How does a small protein hold a surface that mixes acidic side chains with exposed hydrophobic ones? It has to cover the nonpolar patches without stranding the nearby charges away from water. That is the problem at this site on a MmcQ/YjbR family DNA-binding protein from Sphingomonas.

Target sequence: MTDVSPVLARVRAVALLLPDVEERTQDGHSFVVGDAAFVRVRDGENGAAVVQVLDDVHHWADVAIGADTDWTLVEDRIAHSWELAAPRDLLEAGGR

Starting minibinder, 72 residues: SMPDRLLDKGIAYLDAILAEPIISMEKYEEARRTIIPVVKEASAYGPLNQDKLKEILRKLYQIRLRAEAAAQ

Structure prediction before any mutation:
């Protein structure tokens, strides 16, 4: 069983490094860029923590979290989700 | 400073990718997986230069756009 508190702490540490990110706690734990959520941390079945991120078609997808979780891969998925959710003008250098 | 040096190293890495004539989706995915740990390591030394952080993420986005265009 993977407790949600340590998982949330690791997700928070990466998510808050990204520009314009805020944590929302009103309906669970989520992270938003602008007003768009890109990471959610939830209690799953049997109390195991579940991390959810956006996929390439902007659907929520679960990221497997367990004793042997490769957190480099999880953090990569979080950064990718941020990029998918971020406003275009934040992403475009020079903005022409 | 150490955080600035790490971010500058990351920027140079991304600039080298942007200088390639063709960028694959695989290269974009590799770049993303490489750069996030560099940013995280830099943050352990102290506050990050926000201009450099935004530059890194904008360059990563440019790499994605190039890779997506090449894949079409």
């Amino acid at each position: 069983m993977t407790d949600v508190s340590p998982v949330l702490a690791r997700v928070r540490a990466v998510a808050l490094l990204l520009p314009d990110v805020e944590e929302r706690t009103q309906d669970g734990h989520s992270f938003v860029v602008g007003d768009a959520a890109f990471v959610r941390v939830r209690d799953g079945e049997n109390g195991a923590a579940v991390v959810q991120v956006l996929d390439d078609v902007h659907h929520w997808a679960d990221v497997a979290i367990g004793a042997d979780t490769d957190w480099t891969l999880v953090e990569d998925r979080i950064a990718h989700s941020w990029e998918l959710a971020a406003p275009r003008d934040l992403l475009e250098a020079g903005g022409r | 400073s150490m955080p600035d040096r790490l971010l500058d190293k990351g920027i140079a890495y991304l600039d080298a990718i942007l200088a390639e004539p063709i960028i694959s989706m695989e290269k974009y995915e590799e770049a993303r997986r490489t750069i996030i740990p560099v940013v995280k390591e830099a943050s352990a030394y102290g506050p990050l230069n926000q201009d450099k952080l935004k530059e890194i993420l904008r360059k990563l986005y440019q790499i994605r756009l190039r890779a997506e265009a090449a894949a079409q």

All structures and binding outcomes here are computed predictions, not laboratory measurements. Each step mutates the parent sequence, meaning the best design so far, and is compared with it.

## Step 1: K40N/R64M

Problem: Should K40N/R64M go into affinity maturation?

Solution: No; it is predicted to undermine binding. In the parent, Lys40 on helix 2 touches target Leu17 and forms a salt bridge with Glu75, while Arg64 on helix 3 pairs with target Glu83. Both positive charges disappear and the variant cannot be placed reliably, but neither mutation can be blamed alone.

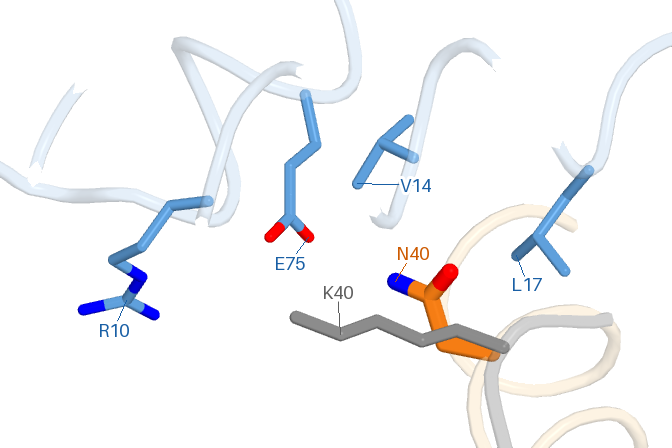
K40N laid onto the parent's pose, with the old side chain gray, the new one orange, and target Arg10, Val14, Leu17 and Glu75 blue. Each close-up shows one of several predicted models, with close polar atoms joined by dashes; the text follows the consensus of the predictions, so the two can differ.

## Step 2: R32F/Y61R

Problem: Is predicted binding gained or reduced with R32F/Y61R?

Solution: Reduced. Binder Arg32 on helix 2 pairs with target Asp76 and hydrogen-bonds to His80, while Tyr61 on helix 3 rests against target Leu91 and Glu92. The variant's placement is uncertain; losing the salt bridge, the tyrosine ring or both may be responsible.

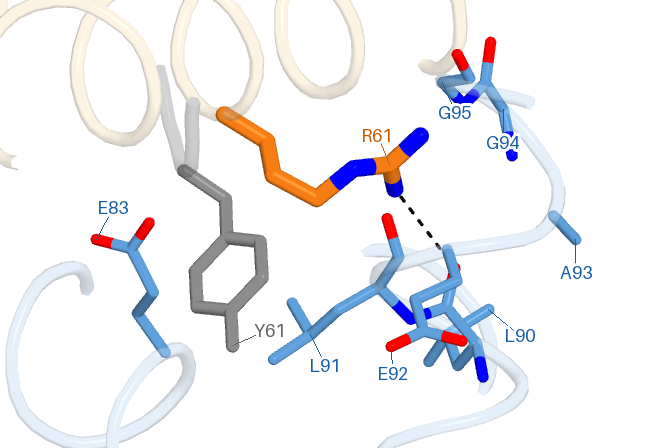
Y61R near target Glu83, Leu90, Leu91 and Glu92.

## Step 3: Y61I/R64H

Problem: Is Y61I/R64H an improvement over the parent sequence?

Solution: No, it is a predicted setback. Isoleucine offers target Leu91 no aromatic face, and the shorter, mostly neutral histidine is a poor salt-bridge partner for target Glu83. Either could matter, though no dependable complex is available to check.

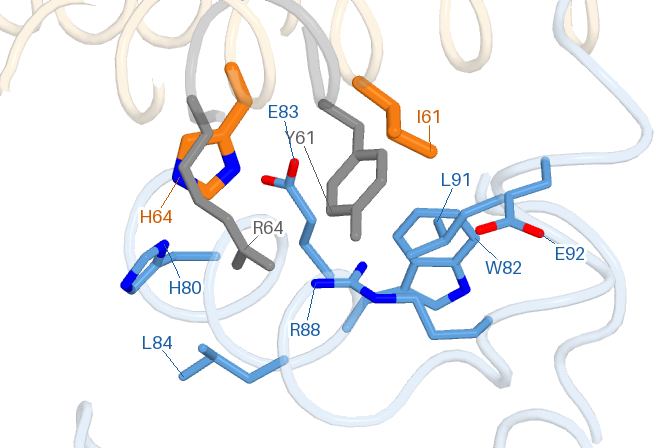
Y61I/R64H near target Glu83, Leu84, Leu91 and Glu92.

## Step 4: R64E

Problem: Does predicted binding rise after R64E?

Solution: No, it falls. An acid replaces the arginine that pairs with target Glu83, and the binding geometry becomes uncertain. This single mutation suggests that binder position 64 needs a positive charge. The starting design remains the parent.

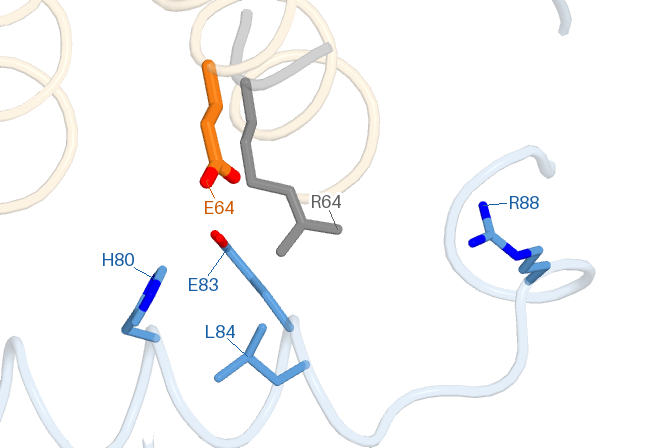
R64E near target His80, Glu83, Leu84 and Arg88.

## Step 5: L53V

Problem: Should L53V be carried forward?

Solution: Yes; it is predicted to boost binding greatly. On helix 3, valine touches Pro19 in a target loop, just as leucine does. Elsewhere, binder Val39 now reaches target Leu17, and binder Arg58 reaches target Leu91. The shorter side chain may let both helices settle closer.

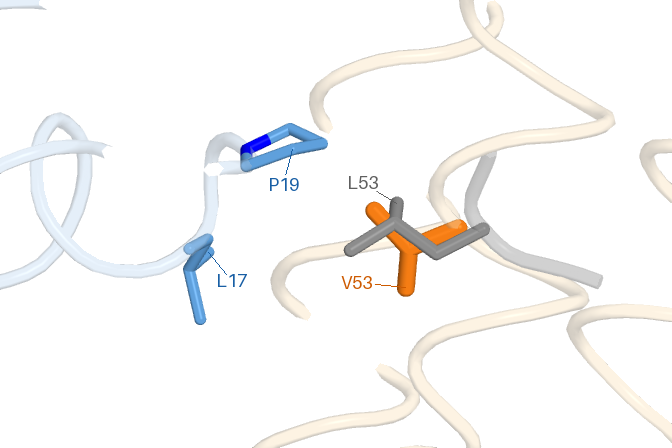
L53V beside target Leu17 and Pro19.

## Step 6: I36V/L48M

Problem: Does I36V/L48M increase or reduce modelled binding?

Solution: It reduces it sharply. Binder Ile36 on helix 2 covers target Ala79, whereas Leu48, in a binder loop, only grazes target Leu17. No reliable arrangement emerges for the variant. Valine might leave a gap over the small alanine, but the methionine could also contribute.

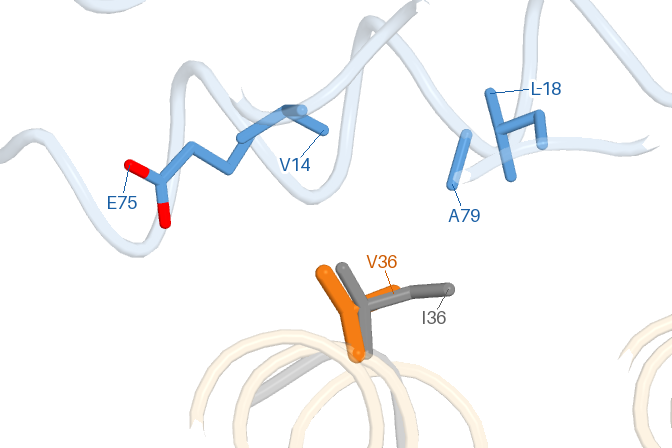
I36V near target Val14, Leu18, Glu75 and Ala79.

## Step 7: R64K

Problem: Does R64K improve on the parent sequence?

Solution: No, predicted binding is on par. Lysine preserves the salt bridge to target Glu83, suggesting that charge matters more here than arginine's shape. Binder Ser43 and Lys54 gain contacts with target Leu17 and Leu90, respectively, without evident benefit. The parent stays unchanged.

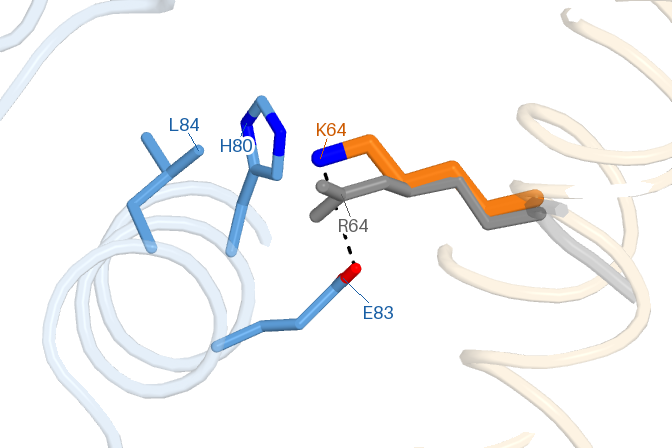
R64K near target His80, Glu83 and Leu84.

## Step 8: Y28K

Problem: Does computed affinity rise after Y28K?

Solution: No, it falls steeply. Binder Tyr28 on helix 2 hydrogen-bonds to target Glu83. Lysine could in principle pair with that acid, yet the variant finds no convincing fit. The rigid ring may position its hydroxyl in a way a flexible amine cannot copy.

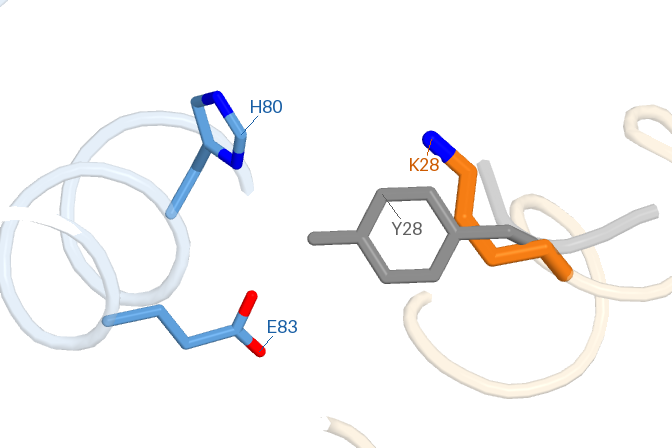
Y28K near target His80 and Glu83.

## Step 9: Y61R

Problem: Does Y61R belong in affinity maturation?

Solution: No; it is expected to weaken binding severely. Binder Tyr61 lies against target Glu83, Leu91 and Glu92, and with arginine the complex is poorly defined. Despite the two acids, this patch seems to prefer an aromatic surface to a positive charge.

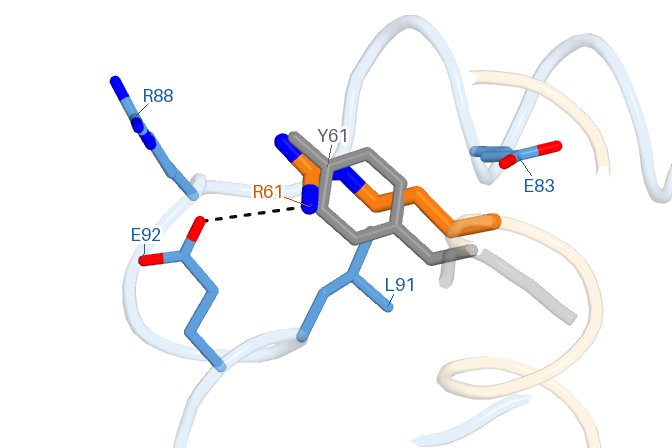
Y61R near target Glu83, Arg88, Leu91 and Glu92.

## Step 10: L57M

Problem: Is predicted binding gained or reduced with L57M?

Solution: Gained, and Met57 joins the parent. This helix 3 position contacts target Leu18, Pro19 and Trp82 before and after, so unbranched methionine may simply fit that hydrophobic patch better. A potentially repulsive approach between binder Lys40 and target Arg10 also disappears.

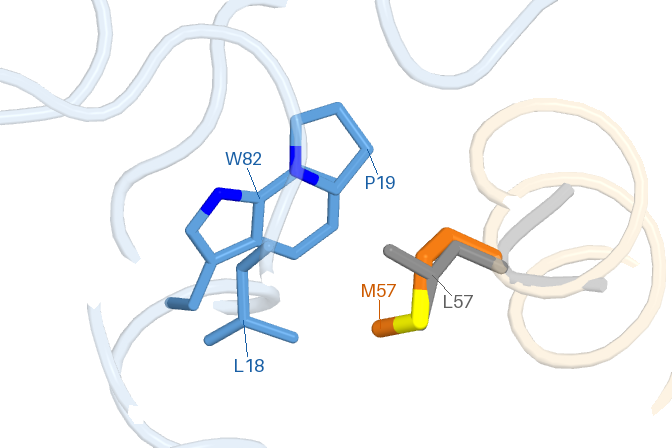
L57M beside target Leu18, Pro19 and Trp82.

## Step 11: K54F

Problem: Is K54F an improvement over the parent sequence?

Solution: No, modelled binding is weaker. Lys54 on helix 3 touches target Pro19; phenylalanine keeps that contact and adds target Leu90, while binder Arg33 gains a salt bridge to target Asp76. These gains do not explain the decline, though nearby target Asp20 may favor a positive neighbor.

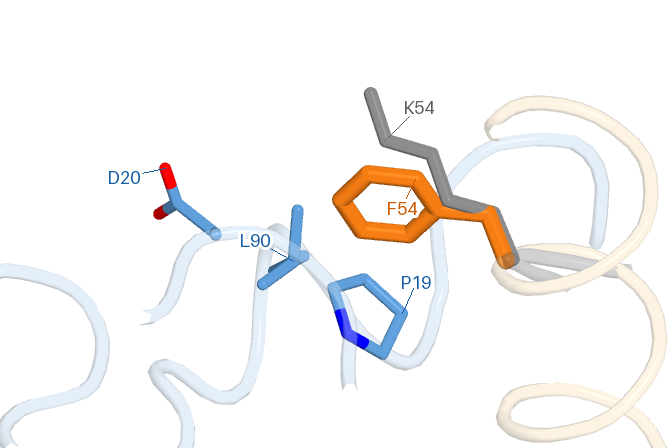
K54F near target Pro19, Asp20 and Leu90.

## Step 12: V39L/R64K

Problem: Does predicted binding rise after V39L/R64K?

Solution: Yes, it rises, and both mutations are kept. On helix 2, Val39 contacts target Leu17, whereas Leu39 lightly brushes Leu17 and Leu18. Binder Lys64 retains the bridge to target Glu83. Since R64K alone is neutral in step 7, leucine is the likelier contributor, although its faint contacts do not show why.

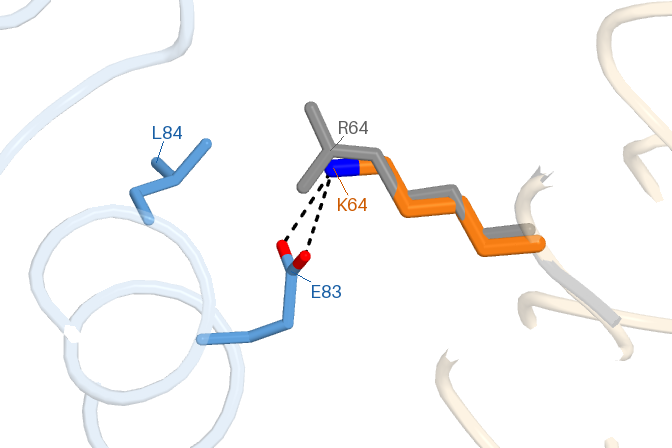
R64K beside target Glu83 and Leu84.

## Step 13: R32K

Problem: Should R32K be carried forward?

Solution: No; it is predicted to undermine binding. Lysine keeps the salt bridge with target Asp76 and hydrogen-bonds to His80, so no lost partner explains the result. Binder Glu29 now lies close to target Asp76, however, and repulsion between these acids may contribute.

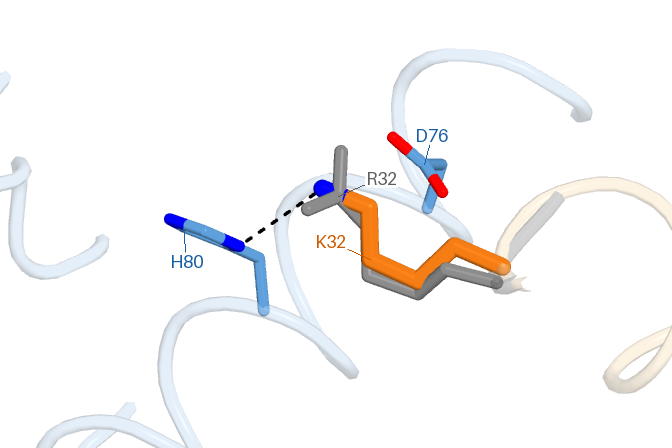
R32K beside target Asp76 and His80.

## Step 14: K40I/R58I

Problem: Is computed affinity gained or reduced with K40I/R58I?

Solution: Neither; it is about the same, and the parent stands. Binder Ile40 still touches target Glu75 but loses the salt bridge and the Leu17 contact. Binder Ile58 stays against target Leu91 without arginine's hydrogen bond to the Leu90 backbone. Removing the Lys40 charge, again close to target Arg10 in this parent, may offset these losses.

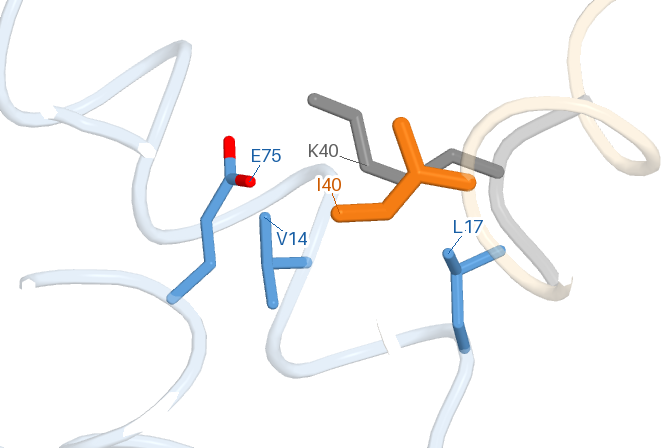
K40I near target Val14, Leu17 and Glu75.

## Step 15: K54R

Problem: Does K54R improve on the parent sequence?

Solution: No, it is predicted to be on par, so lysine stays. Both side chains contact target Pro19 and Leu90, and arginine adds a salt bridge to Asp20. Such a pair may barely repay the cost of shedding water.

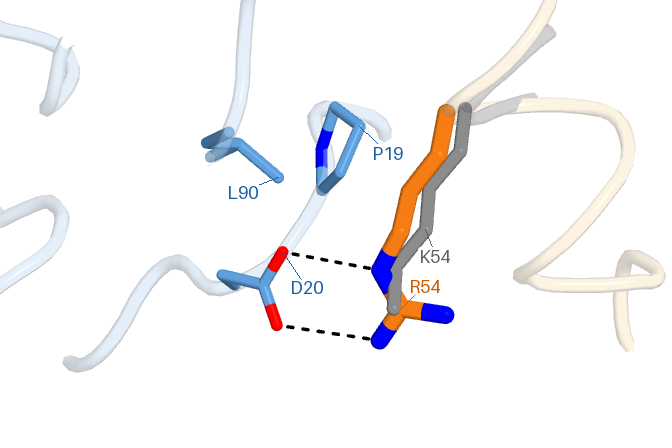
K54R beside target Pro19, Asp20 and Leu90.

## Step 16: Q50G

Problem: Does modelled binding rise after Q50G?

Solution: No, it stays flat. Gln50 on helix 3 only skims target Pro19, and glycine makes no lasting contact, so there seems little to lose. The parent keeps glutamine.

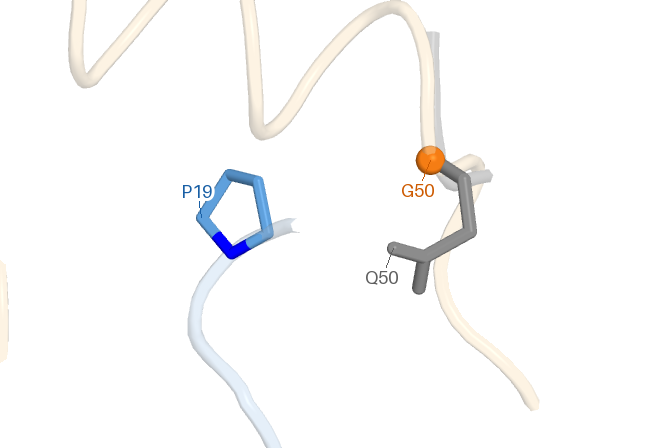
Q50G near target Pro19.

## Step 17: P37E/Y61W

Problem: Should P37E/Y61W go into affinity maturation?

Solution: Yes; it is predicted to boost binding, and both mutations enter the parent. Binder Trp61 keeps tyrosine's contacts with target Glu83 and Leu91, reaches Arg88 and hydrogen-bonds to Glu92. On helix 2, Pro37 has no consistent partner; glutamate sits near the like-charged target Glu75 but may make a more regular helix. Binder Ile36 gains contacts with target Glu75 and Asp76, as does binder Leu39 with target Leu17. The two mutations' effects cannot be separated.

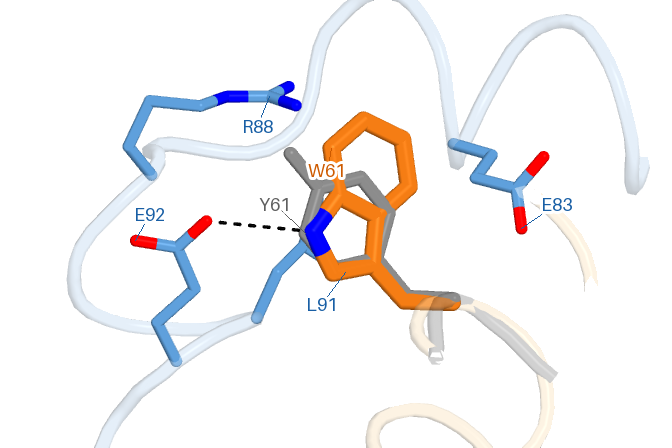
Y61W beside target Glu83, Arg88, Leu91 and Glu92.

## Step 18: K40Y

Problem: Is predicted binding gained or reduced with K40Y?

Solution: Neither; it is essentially unchanged, and lysine remains. Tyrosine stays against target Leu17 and trades the Glu75 salt bridge for a hydrogen bond to Arg10 and contact with Val14. The exchange appears roughly even.

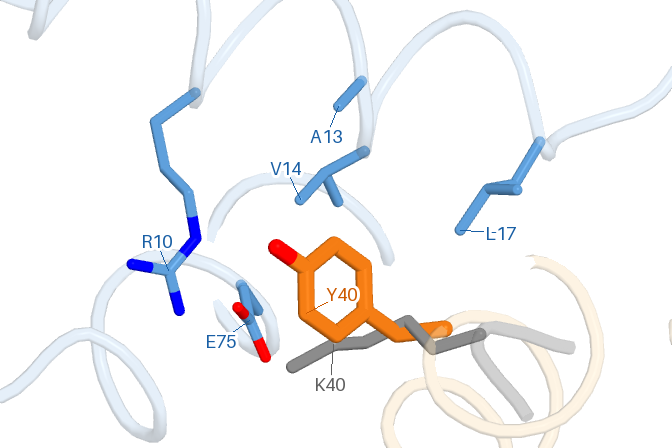
K40Y near target Arg10, Val14, Leu17 and Glu75.

## Step 19: L39F/K54Y

Problem: Is L39F/K54Y an improvement over the parent sequence?

Solution: No, it is a large predicted setback. Binder Phe39 reaches target Leu18 as well as Leu17, while binder Tyr54 still touches target Pro19 and Leu90 but forfeits this parent's salt bridge to Asp20. Binder Lys40 and Trp61 lose contact with target Leu17 and Glu83, respectively. Added bulk, lost charge or both may disturb the fit.

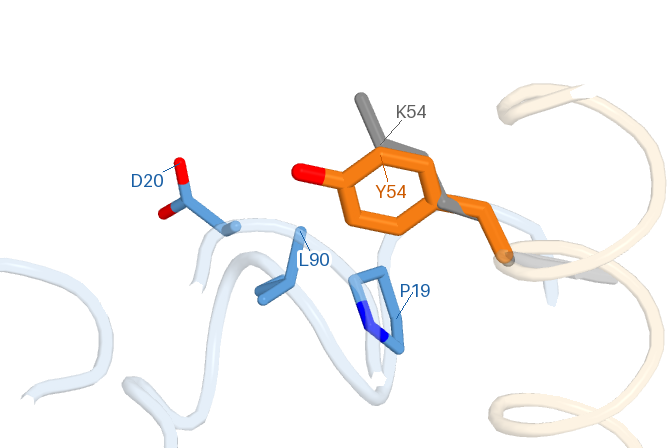
K54Y near target Pro19, Asp20 and Leu90.

## What this target wants

The best design comes from step 17. It carries P37E/V39L/L53V/L57M/Y61W/R64K and is predicted to bind far better than the start, with a confidently modelled interface.

Final sequence: SMPDRLLDKGIAYLDAILAEPIISMEKYEEARRTIIEVLKEASAYGPLNQDKVKEIMRKLWQIKLRAEAAAQ

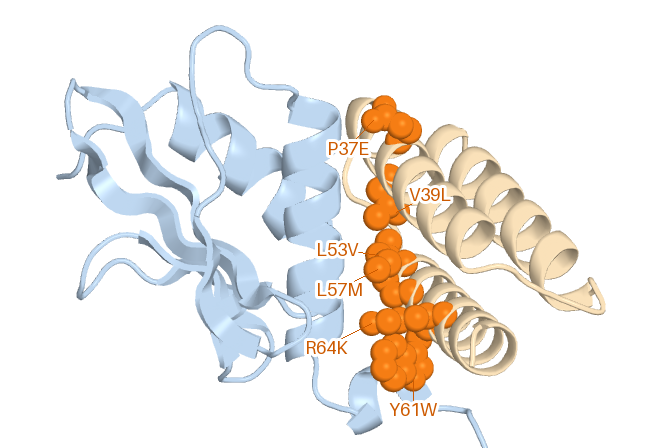
The final complex, with the target pale blue, the binder pale orange and side chains that differ from the start as orange spheres.

The predictions favor well-fitted hydrophobic side chains over target Leu17, Leu18, Pro19 and Trp82: a small valine at binder position 53, a flexible methionine at 57 and probably leucine at 39. Binder Ile36 seems worth keeping over target Ala79, and position 61 suits tyrosine or tryptophan against target Leu91.

For the target's acids, they favor binder Tyr28 and either lysine or arginine at 64 facing Glu83, arginine at 32 facing Asp76, and a positive side chain at 54 near Asp20. Binder positions 40, 50 and 58 appear more tolerant.

The predictions argue against lysine at binder positions 28 or 32, arginine at 61, an acid at 64 and an aromatic ring at 54. Extra contacts alone do not ensure stronger predicted binding.